Designing a minibinder against an Enterobacteriaceae virulence factor

The target is a virulence factor from Enterobacteriaceae.

Target sequence: MIDTEAKQFITPFLTQRDSLLKEITSVSKKREALVSSLKVRNRQEELLTKQKSLTDNIETLIEKLNDLRVNAPSIDGILSSLGDDLMIFLTGVKIKNRTGISISKKHFSPIVRDRDYFNITSGGLRTIISIGYMSSILKSSIDSDINHPRFLMLDTIGKYLGKNLKTKYASDTNIIDDIDEGISDPEKYENIYNALIEITNYAQKKSSPCQIIVVDNDVPDKLSDRLKAITVAHYSANKENGLPVGLIDDVIYKH

Starting binder: GIDEILDEIIELAREGDESNYDEIIDLVYELIRLVRNSGGTERSRVAQVLIDVAMYVMFNSDGDENREAEKFPFRLLFMAFFML

Computed backbone of the complex, before any changes:
Amino acid sequence: MIDTEAKQFITPFLTQRDSLLKEITSVSKKREALVSSLKVRNRQEELLTKQKSLTDNIETLIEKLNDLRVNAPSIDGILSSLGDDLMIFLTGVKIKNRTGISISKKHFSPIVRDRDYFNITSGGLRTIISIGYMSSILKSSIDSDINHPRFLMLDTIGKYLGKNLKTKYASDTNIIDDIDEGISDPEKYENIYNALIEITNYAQKKSSPCQIIVVDNDVPDKLSDRLKAITVAHYSANKENGLPVGLIDDVIYKH
Amino acid sequence: GIDEILDEIIELAREGDESNYDEIIDLVYELIRLVRNSGGTERSRVAQVLIDVAMYVMFNSDGDENREAEKFPFRLLFMAFFML
């Protein structure tokens, strides 16, 4: 009797307990869903913050890149300027057929008559072109204020322009080509030095002085007054010219 | 360091082997990276060594029918003057 009444009395409480347990389960599942949603949202905020940081870094790098582009000369501009200066040099030397003058974008070598330097057969012409190329670079350094020595030493120019080019010739064709170009012309020899002097005068006018030193074995026994004025030492193979016997050197000084 | 790289460039150039020229160019790119953090005097010193190397190769070629010795000096000069 008592057990049956106790069960009847307890049954309403067990029903309430089951209802409360269901409510606790429902609320617990809602809480778990909210926690999961917060994790996704927090991850999204982290990714957005990282995205903003990366975007800001990209913008900063683009600004730095644009500043570098604006403040640096283009390679095409440099090559065009060198080609123009090479033309000026070759014009002063009075080289025949001064057409198709540029600087190779592929090899950075001089091009004359639309031919790369290494396709030119006249050894004397190649020597004049190489001097012109070196001089054009020196002149570009005066114009662009780039950090380099502003000093050029040219050794044995006469070796490559006159009788001293024997080690450069592989065949009689090279000698014939030099004759056709008029490489042994005394006027061309003096024109080269005059073109170099013009570069040093240009540097002085720009208040960016440079120095060109020329050591030459194959200097004519008689020099023009202009070349004498810039000669530091001149030796003669013949003592009767009143010069020291020994090596014949011609040195160009410009402060 | 810069001096060690310059010494290696000089030694490779003095060997006269055209297969060395690509290695010299790679070393010059390394110099360009190192010198960017250096002062103007150091840049000028490095440029002068590269000019001397280019002049050495240009005027000490023995009429090699391989034209790499004729191309290399111009590339080196351009790098020395315009990329340092």

All structures and outcomes described here are a model's predictions and have not been verified by experiment.

Problem 1. On binder helix 4, Phe74 lies against target Ser109, Pro110, Tyr117 and Tyr133, and Arg75 against target Phe108. What do F74V and R75D do?

Solution. They are predicted to impair binding greatly, so the starting design remains the current lead. The variant cannot be placed reliably. Either the lost ring or the reversed charge could be responsible.

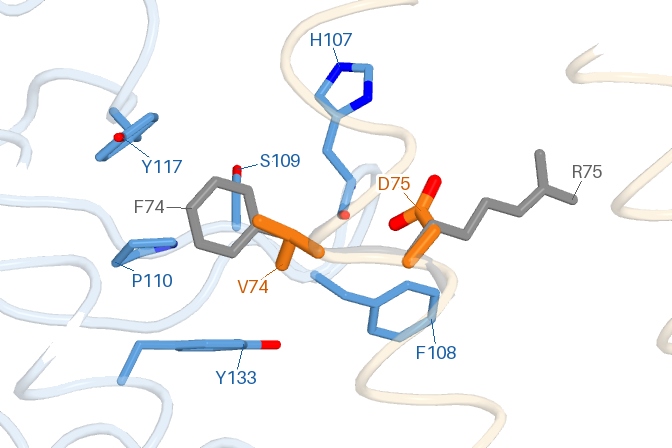
F74V and R75D overlaid on the earlier pose near target Phe108 and Tyr133, with old side chains gray, new ones orange and target residues blue. Throughout, dashed lines are the polar contacts of just the one model drawn; the discussion ignores those that don't recur across predictions.

Problem 2. Phe59, on binder helix 3, touches target Tyr160. How does F59W fare with F74K, beside target Tyr117 and Tyr133?

Solution. The pair ranks far worse and yields no dependable complex. Lysine probably suits those aromatic surroundings poorly, though the bulkier tryptophan may contribute.

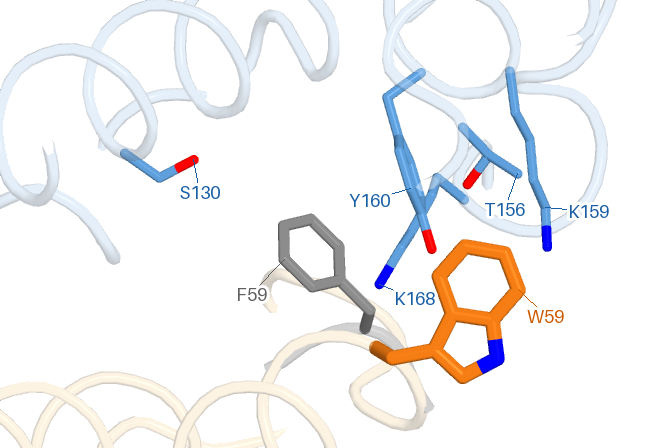
F59W overlaid on the earlier pose near target Lys159 and Tyr160.

Problem 3. On binder helix 4, Lys71 meets target His107 and Phe118, and Phe81 meets target Ile137 and His148. What follows from K71Q and F81V?

Solution. Predicted binding is improved, and both replacements enter the current lead. Gln71 adds a hydrogen bond to target His107, and Val81 adds contact with target Ile146. The binder shifts, bringing its Leu77 against target Ile137 and its Phe59 away from target Tyr160. The new bond, the reseating or both may help.

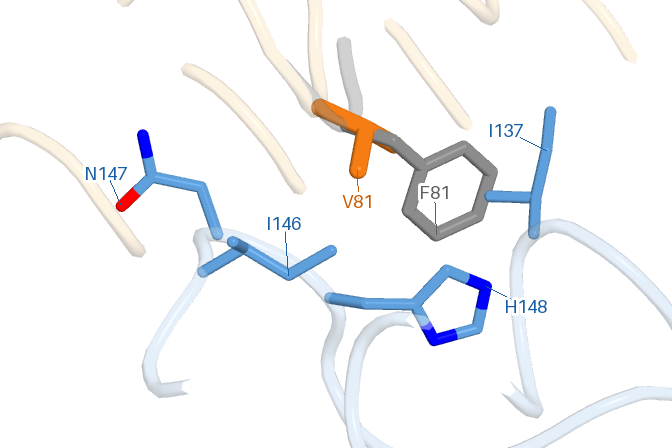
F81V beside target Ile137, Ile146 and His148.

Problem 4. Binder Arg75 now grazes target His107 and Phe108, while Val81 contacts target Ile137, Ile146 and His148. What about R75K with V81I?

Solution. Predicted binding is reduced. Lys75 engages both neighbors more fully and Ile81 also reaches target Asn147, so the contacts do not explain the loss.

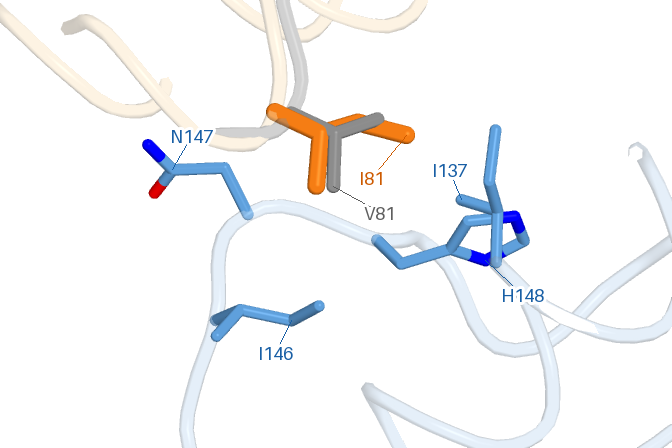
V81I beside target Ile137, Ile146 and Asn147.

Problem 5. Glu70, on binder helix 4, forms a salt bridge with target Arg126. What does E70N do?

Solution. It is predicted to be harmful. Asn70 holds no stable contact with the target, perhaps because it is shorter as well as uncharged.

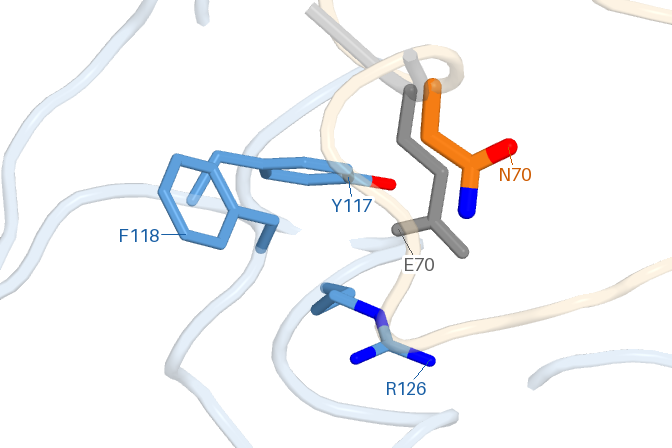
E70N near target Phe118 and Arg126.

Problem 6. Binder Glu70 pairs with target Arg126, and Phe78, on the same helix, nestles among target Ile78, Leu79, Leu82 and Phe108. How do E70Q and F78Y fare?

Solution. The variant ranks worse. Gln70 trades the salt bridge for contact with target Phe118, and Tyr78 loses target Leu82, although binder Ile51 gains target His148. A hydroxyl may be unwelcome in that oily patch, but the two effects cannot be separated.

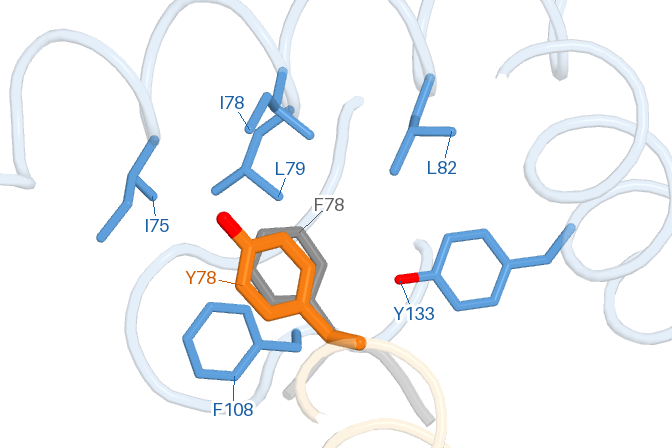
F78Y among target Ile78, Leu79, Leu82 and Phe108.

Problem 7. Arg67, on binder helix 4, hydrogen-bonds to the target's Phe118 backbone, and Val81 sits by target Ile137, Ile146 and His148. What do R67K and V81Y do?

Solution. They are predicted to impair binding. Lys67 loses the bond, and Tyr81 exchanges target Ile146 and His148 for Ser141. Binder Ala47, Leu77 and Phe82 also lose contacts, suggesting that the large ring may disturb nearby packing.

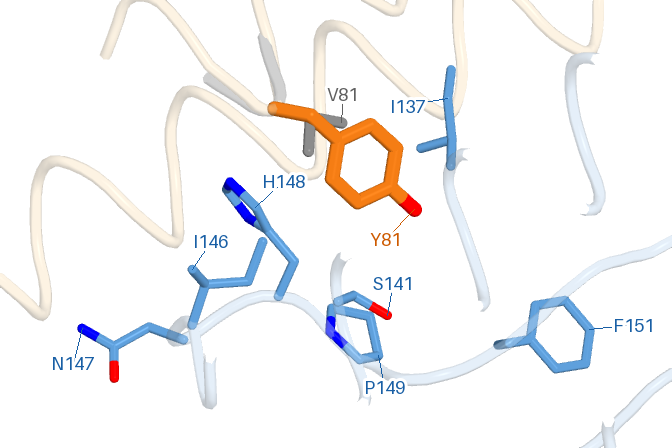
V81Y near target Ile137, Ser141 and His148.

Problem 8. Binder Phe74 rests among target Ser109, Pro110, Tyr117, Ser130 and Tyr133, while Ala80, further along helix 4, skims target Asn147. What comes of F74Y and A80L?

Solution. Predicted binding is sharply reduced, and the binder's placement becomes uncertain. There may be too little room for the hydroxyl, the leucine or both.

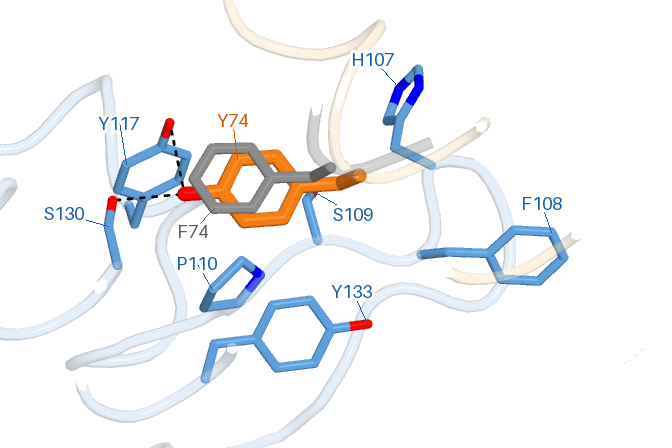
F74Y near target Pro110, Tyr117 and Tyr133.

Problem 9. Gln48, on binder helix 3, touches target Pro149. How does Q48F fare with A80L, next to target Asn147?

Solution. This pair ranks far worse. Phe48 finds no lasting partner, and Leu80 only brushes target Asn147, which loses binder Ala47 but gains a backbone hydrogen bond with binder Val81. A80L is a suspect, being shared with the previous trial, but has not been isolated.

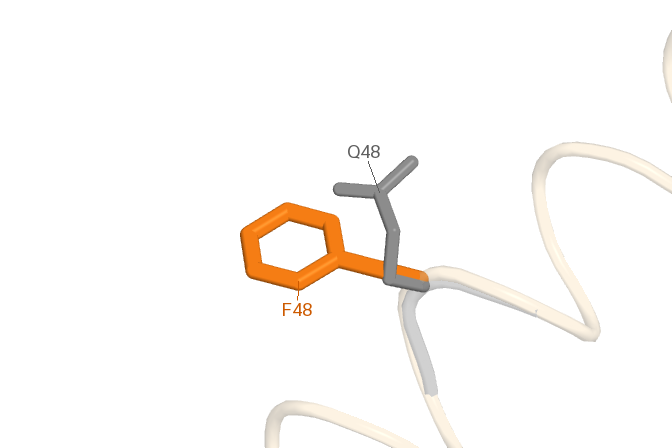
Q48F with the old binder overlaid on the new pose and no target residue near enough to draw.

Problem 10. Binder Gln71 hydrogen-bonds to target His107 and touches target Phe118. What does Q71Y do?

Solution. The replacement is predicted to be harmful. Tyr71 keeps both neighbors but loses the hydrogen bond, which packing apparently cannot make up for.

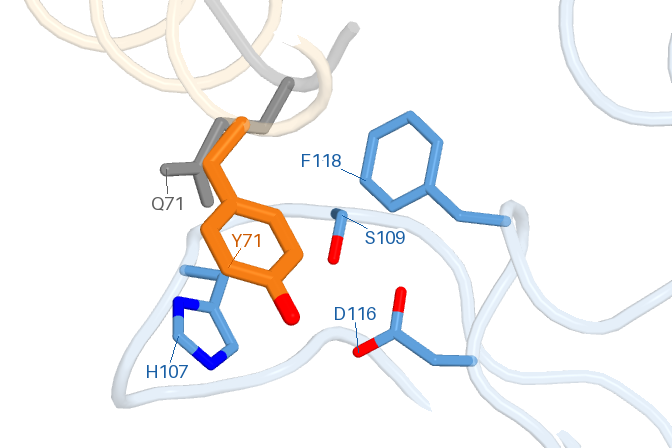
Q71Y beside target His107 and Phe118.

Problem 11. Ser44, on binder helix 3, lightly touches target Asn147. What happens when S44A accompanies Q71R, at the position bonded to target His107?

Solution. Predicted binding is reduced. Ala44 makes only faint contacts, while Arg71, like tyrosine, stays against target His107 without bonding. This again suggests that glutamine's amide suits the site.

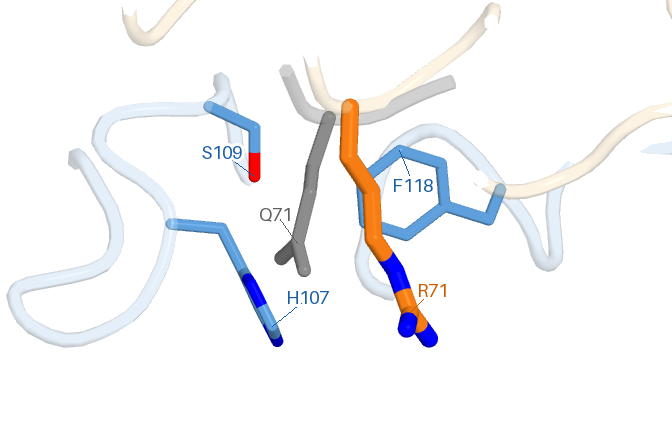
Q71R beside target His107 and Phe118.

Problem 12. Ile51, on binder helix 3, grazes target Asn147 and Pro149. What does I51E do?

Solution. It is predicted to improve binding and joins the current lead. Glu51 merely skirts the target loop from Asn147 to Pro149, so its own contacts offer no clear reason. Elsewhere, binder Arg67 gains a hydrogen bond to the target's Ile120 backbone.

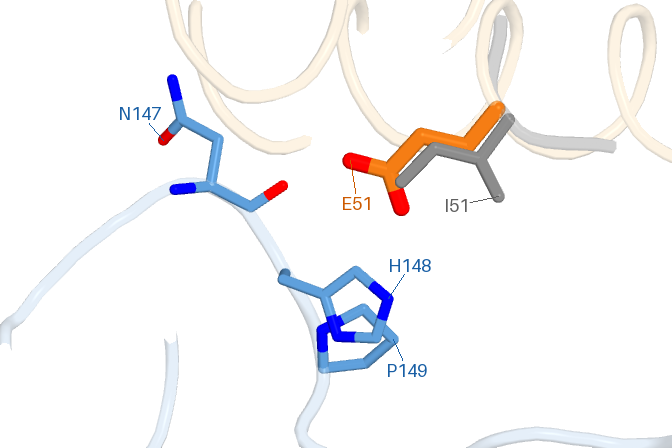
I51E near target Asn147, His148 and Pro149.

Problem 13. Binder Glu51 borders that loop, and Met83, on binder helix 4, brushes target Phe108. How do E51L and M83S fare?

Solution. They are predicted to be very harmful. Leu51 settles against target His148 and Pro149, but Ser83 has no consistent contact. Despite some new packing elsewhere, binder Arg67 and Phe74 lose hydrogen bonds to target Ile120 and Tyr133, respectively. Serine might weaken the helix, or the glutamate might be missed.

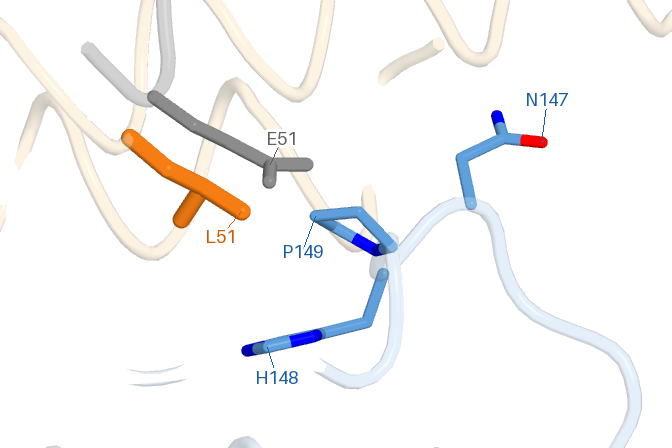
E51L near target His148 and Pro149.

Problem 14. Binder Phe78 contacts target Ile78, Leu79, Leu82 and Phe108. What is the effect of F78N?

Solution. Predicted binding is greatly reduced, and no trustworthy arrangement emerges. A small polar amide probably cannot fill this hydrophobic patch.

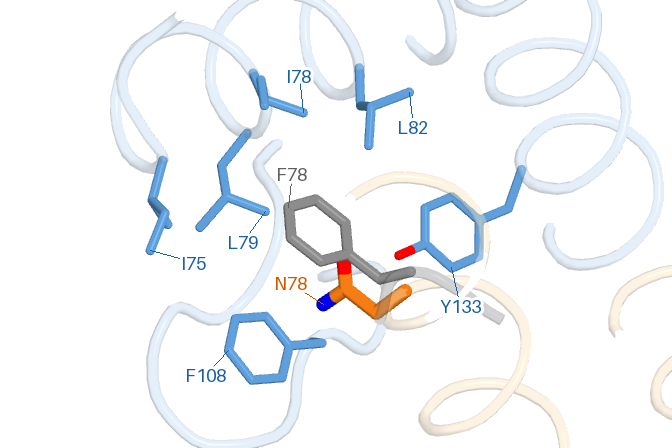
F78N near target Ile78, Leu79, Leu82 and Phe108.

Problem 15. Binder Ser44 and Gln48 make glancing contact with target Asn147 and Pro149, respectively. What do S44K and Q48F do?

Solution. The pair is predicted to be helpful and is carried forward. Lys44 forms a salt bridge with target Asp145, Phe48 covers target Asn147, His148 and Pro149, and binder Met83 engages target Phe108. Charge pairing and ring packing may both contribute. Q48F fares differently in trial 9, so its value probably depends on the accompanying residues.

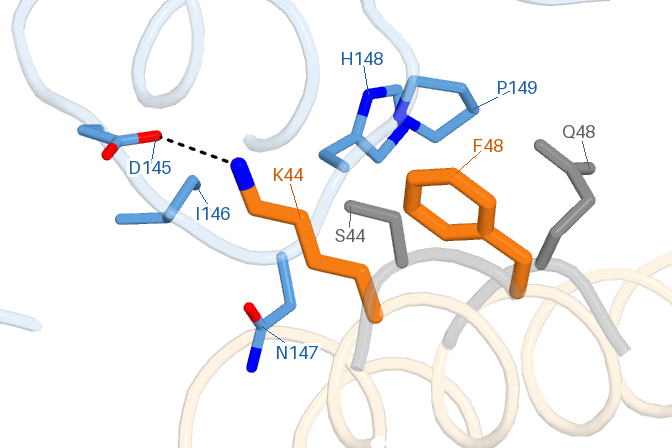
S44K and Q48F along the target loop from Asp145 to Pro149.

Problem 16. Binder Phe59 now lies against target Met134, Leu154 and Tyr160, and Glu70 still pairs with target Arg126. What follows from F59Q and E70Q?

Solution. Predicted binding is essentially unchanged, and the current lead stays. Both glutamines make only marginal contacts, suggesting that neither the ring nor the salt bridge is indispensable in this design.

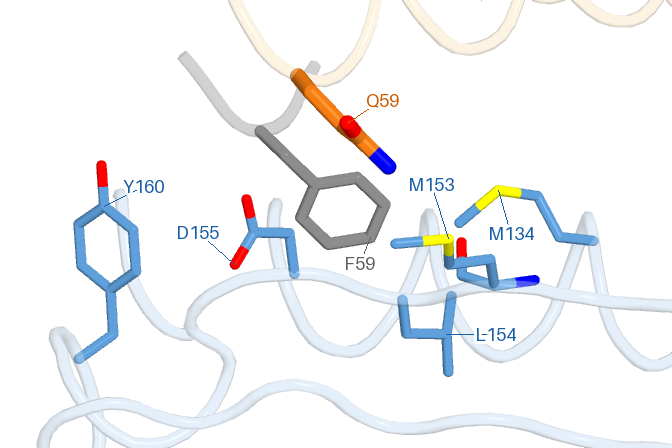
F59Q near target Met153, Asp155 and Tyr160.

Problem 17. Binder Arg67 bonds to the target's Phe118 backbone, close to the like charge of target Arg126. How does R67E fare with F59Q, beside target Met134, Leu154 and Tyr160?

Solution. The pair is predicted to be harmless, but is not adopted. Glu67 touches target Phe118 without the bond, while binder Gln59 bonds to the target's Met153 backbone and binder Gln71 to target Asp116. These bonds and reduced repulsion may offset the lost contacts.

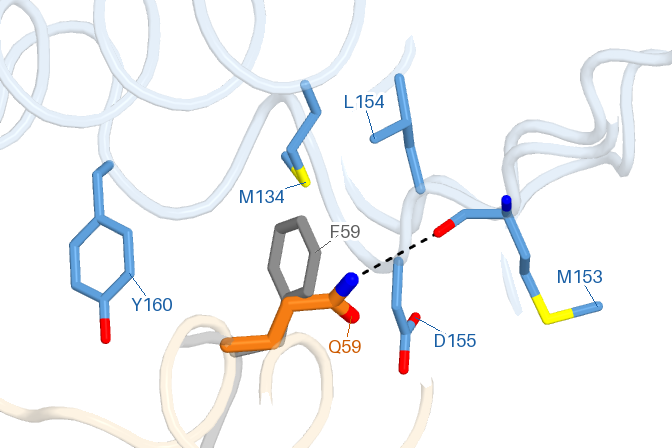
F59Q near target Met134, Met153 and Leu154.

The best design comes from trial 15, carries S44K, Q48F, I51E, K71Q and F81V, and ranks far better than the start.

Final binder: GIDEILDEIIELAREGDESNYDEIIDLVYELIRLVRNSGGTERKRVAFVLEDVAMYVMFNSDGDENREAEQFPFRLLFMAVFML

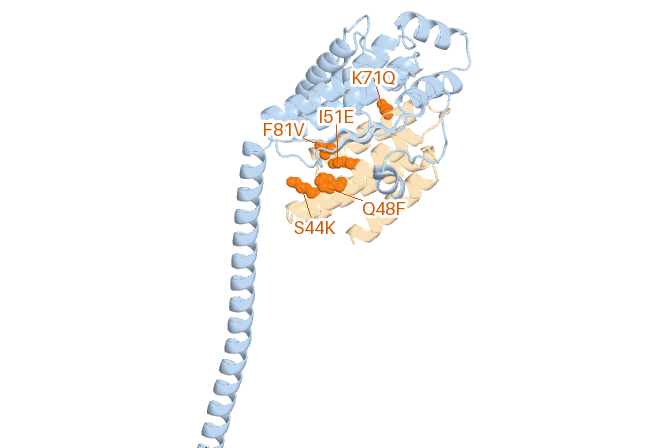
The final complex, with the target pale blue, the binder pale orange and side chains that differ from the start as orange spheres.

The predictions favor a hydrophobic face on binder helix 4, with Phe74 against target Tyr117 and Tyr133, Phe78 against target Leu82 and Phe108, and Leu77, a compact Val81 and Phe82 around target Ile137. Beside this face, they favor glutamine at binder position 71 to hydrogen-bond with target His107. On binder helix 3, they favor Glu51, along with the pairing of a positive Lys44 and an aromatic Phe48 against the target loop from Asp145 to Pro149.

Binder positions 59, 67 and 70 tolerate some paired polar replacements, though Asn70 is disfavored. The predictions also argue against a small polar residue at 78 and against tyrosine or arginine at 71. With less certainty, because these come only in pairs, they discourage replacing Phe74, enlarging Ala80 or Val81, and shortening Met83 to serine.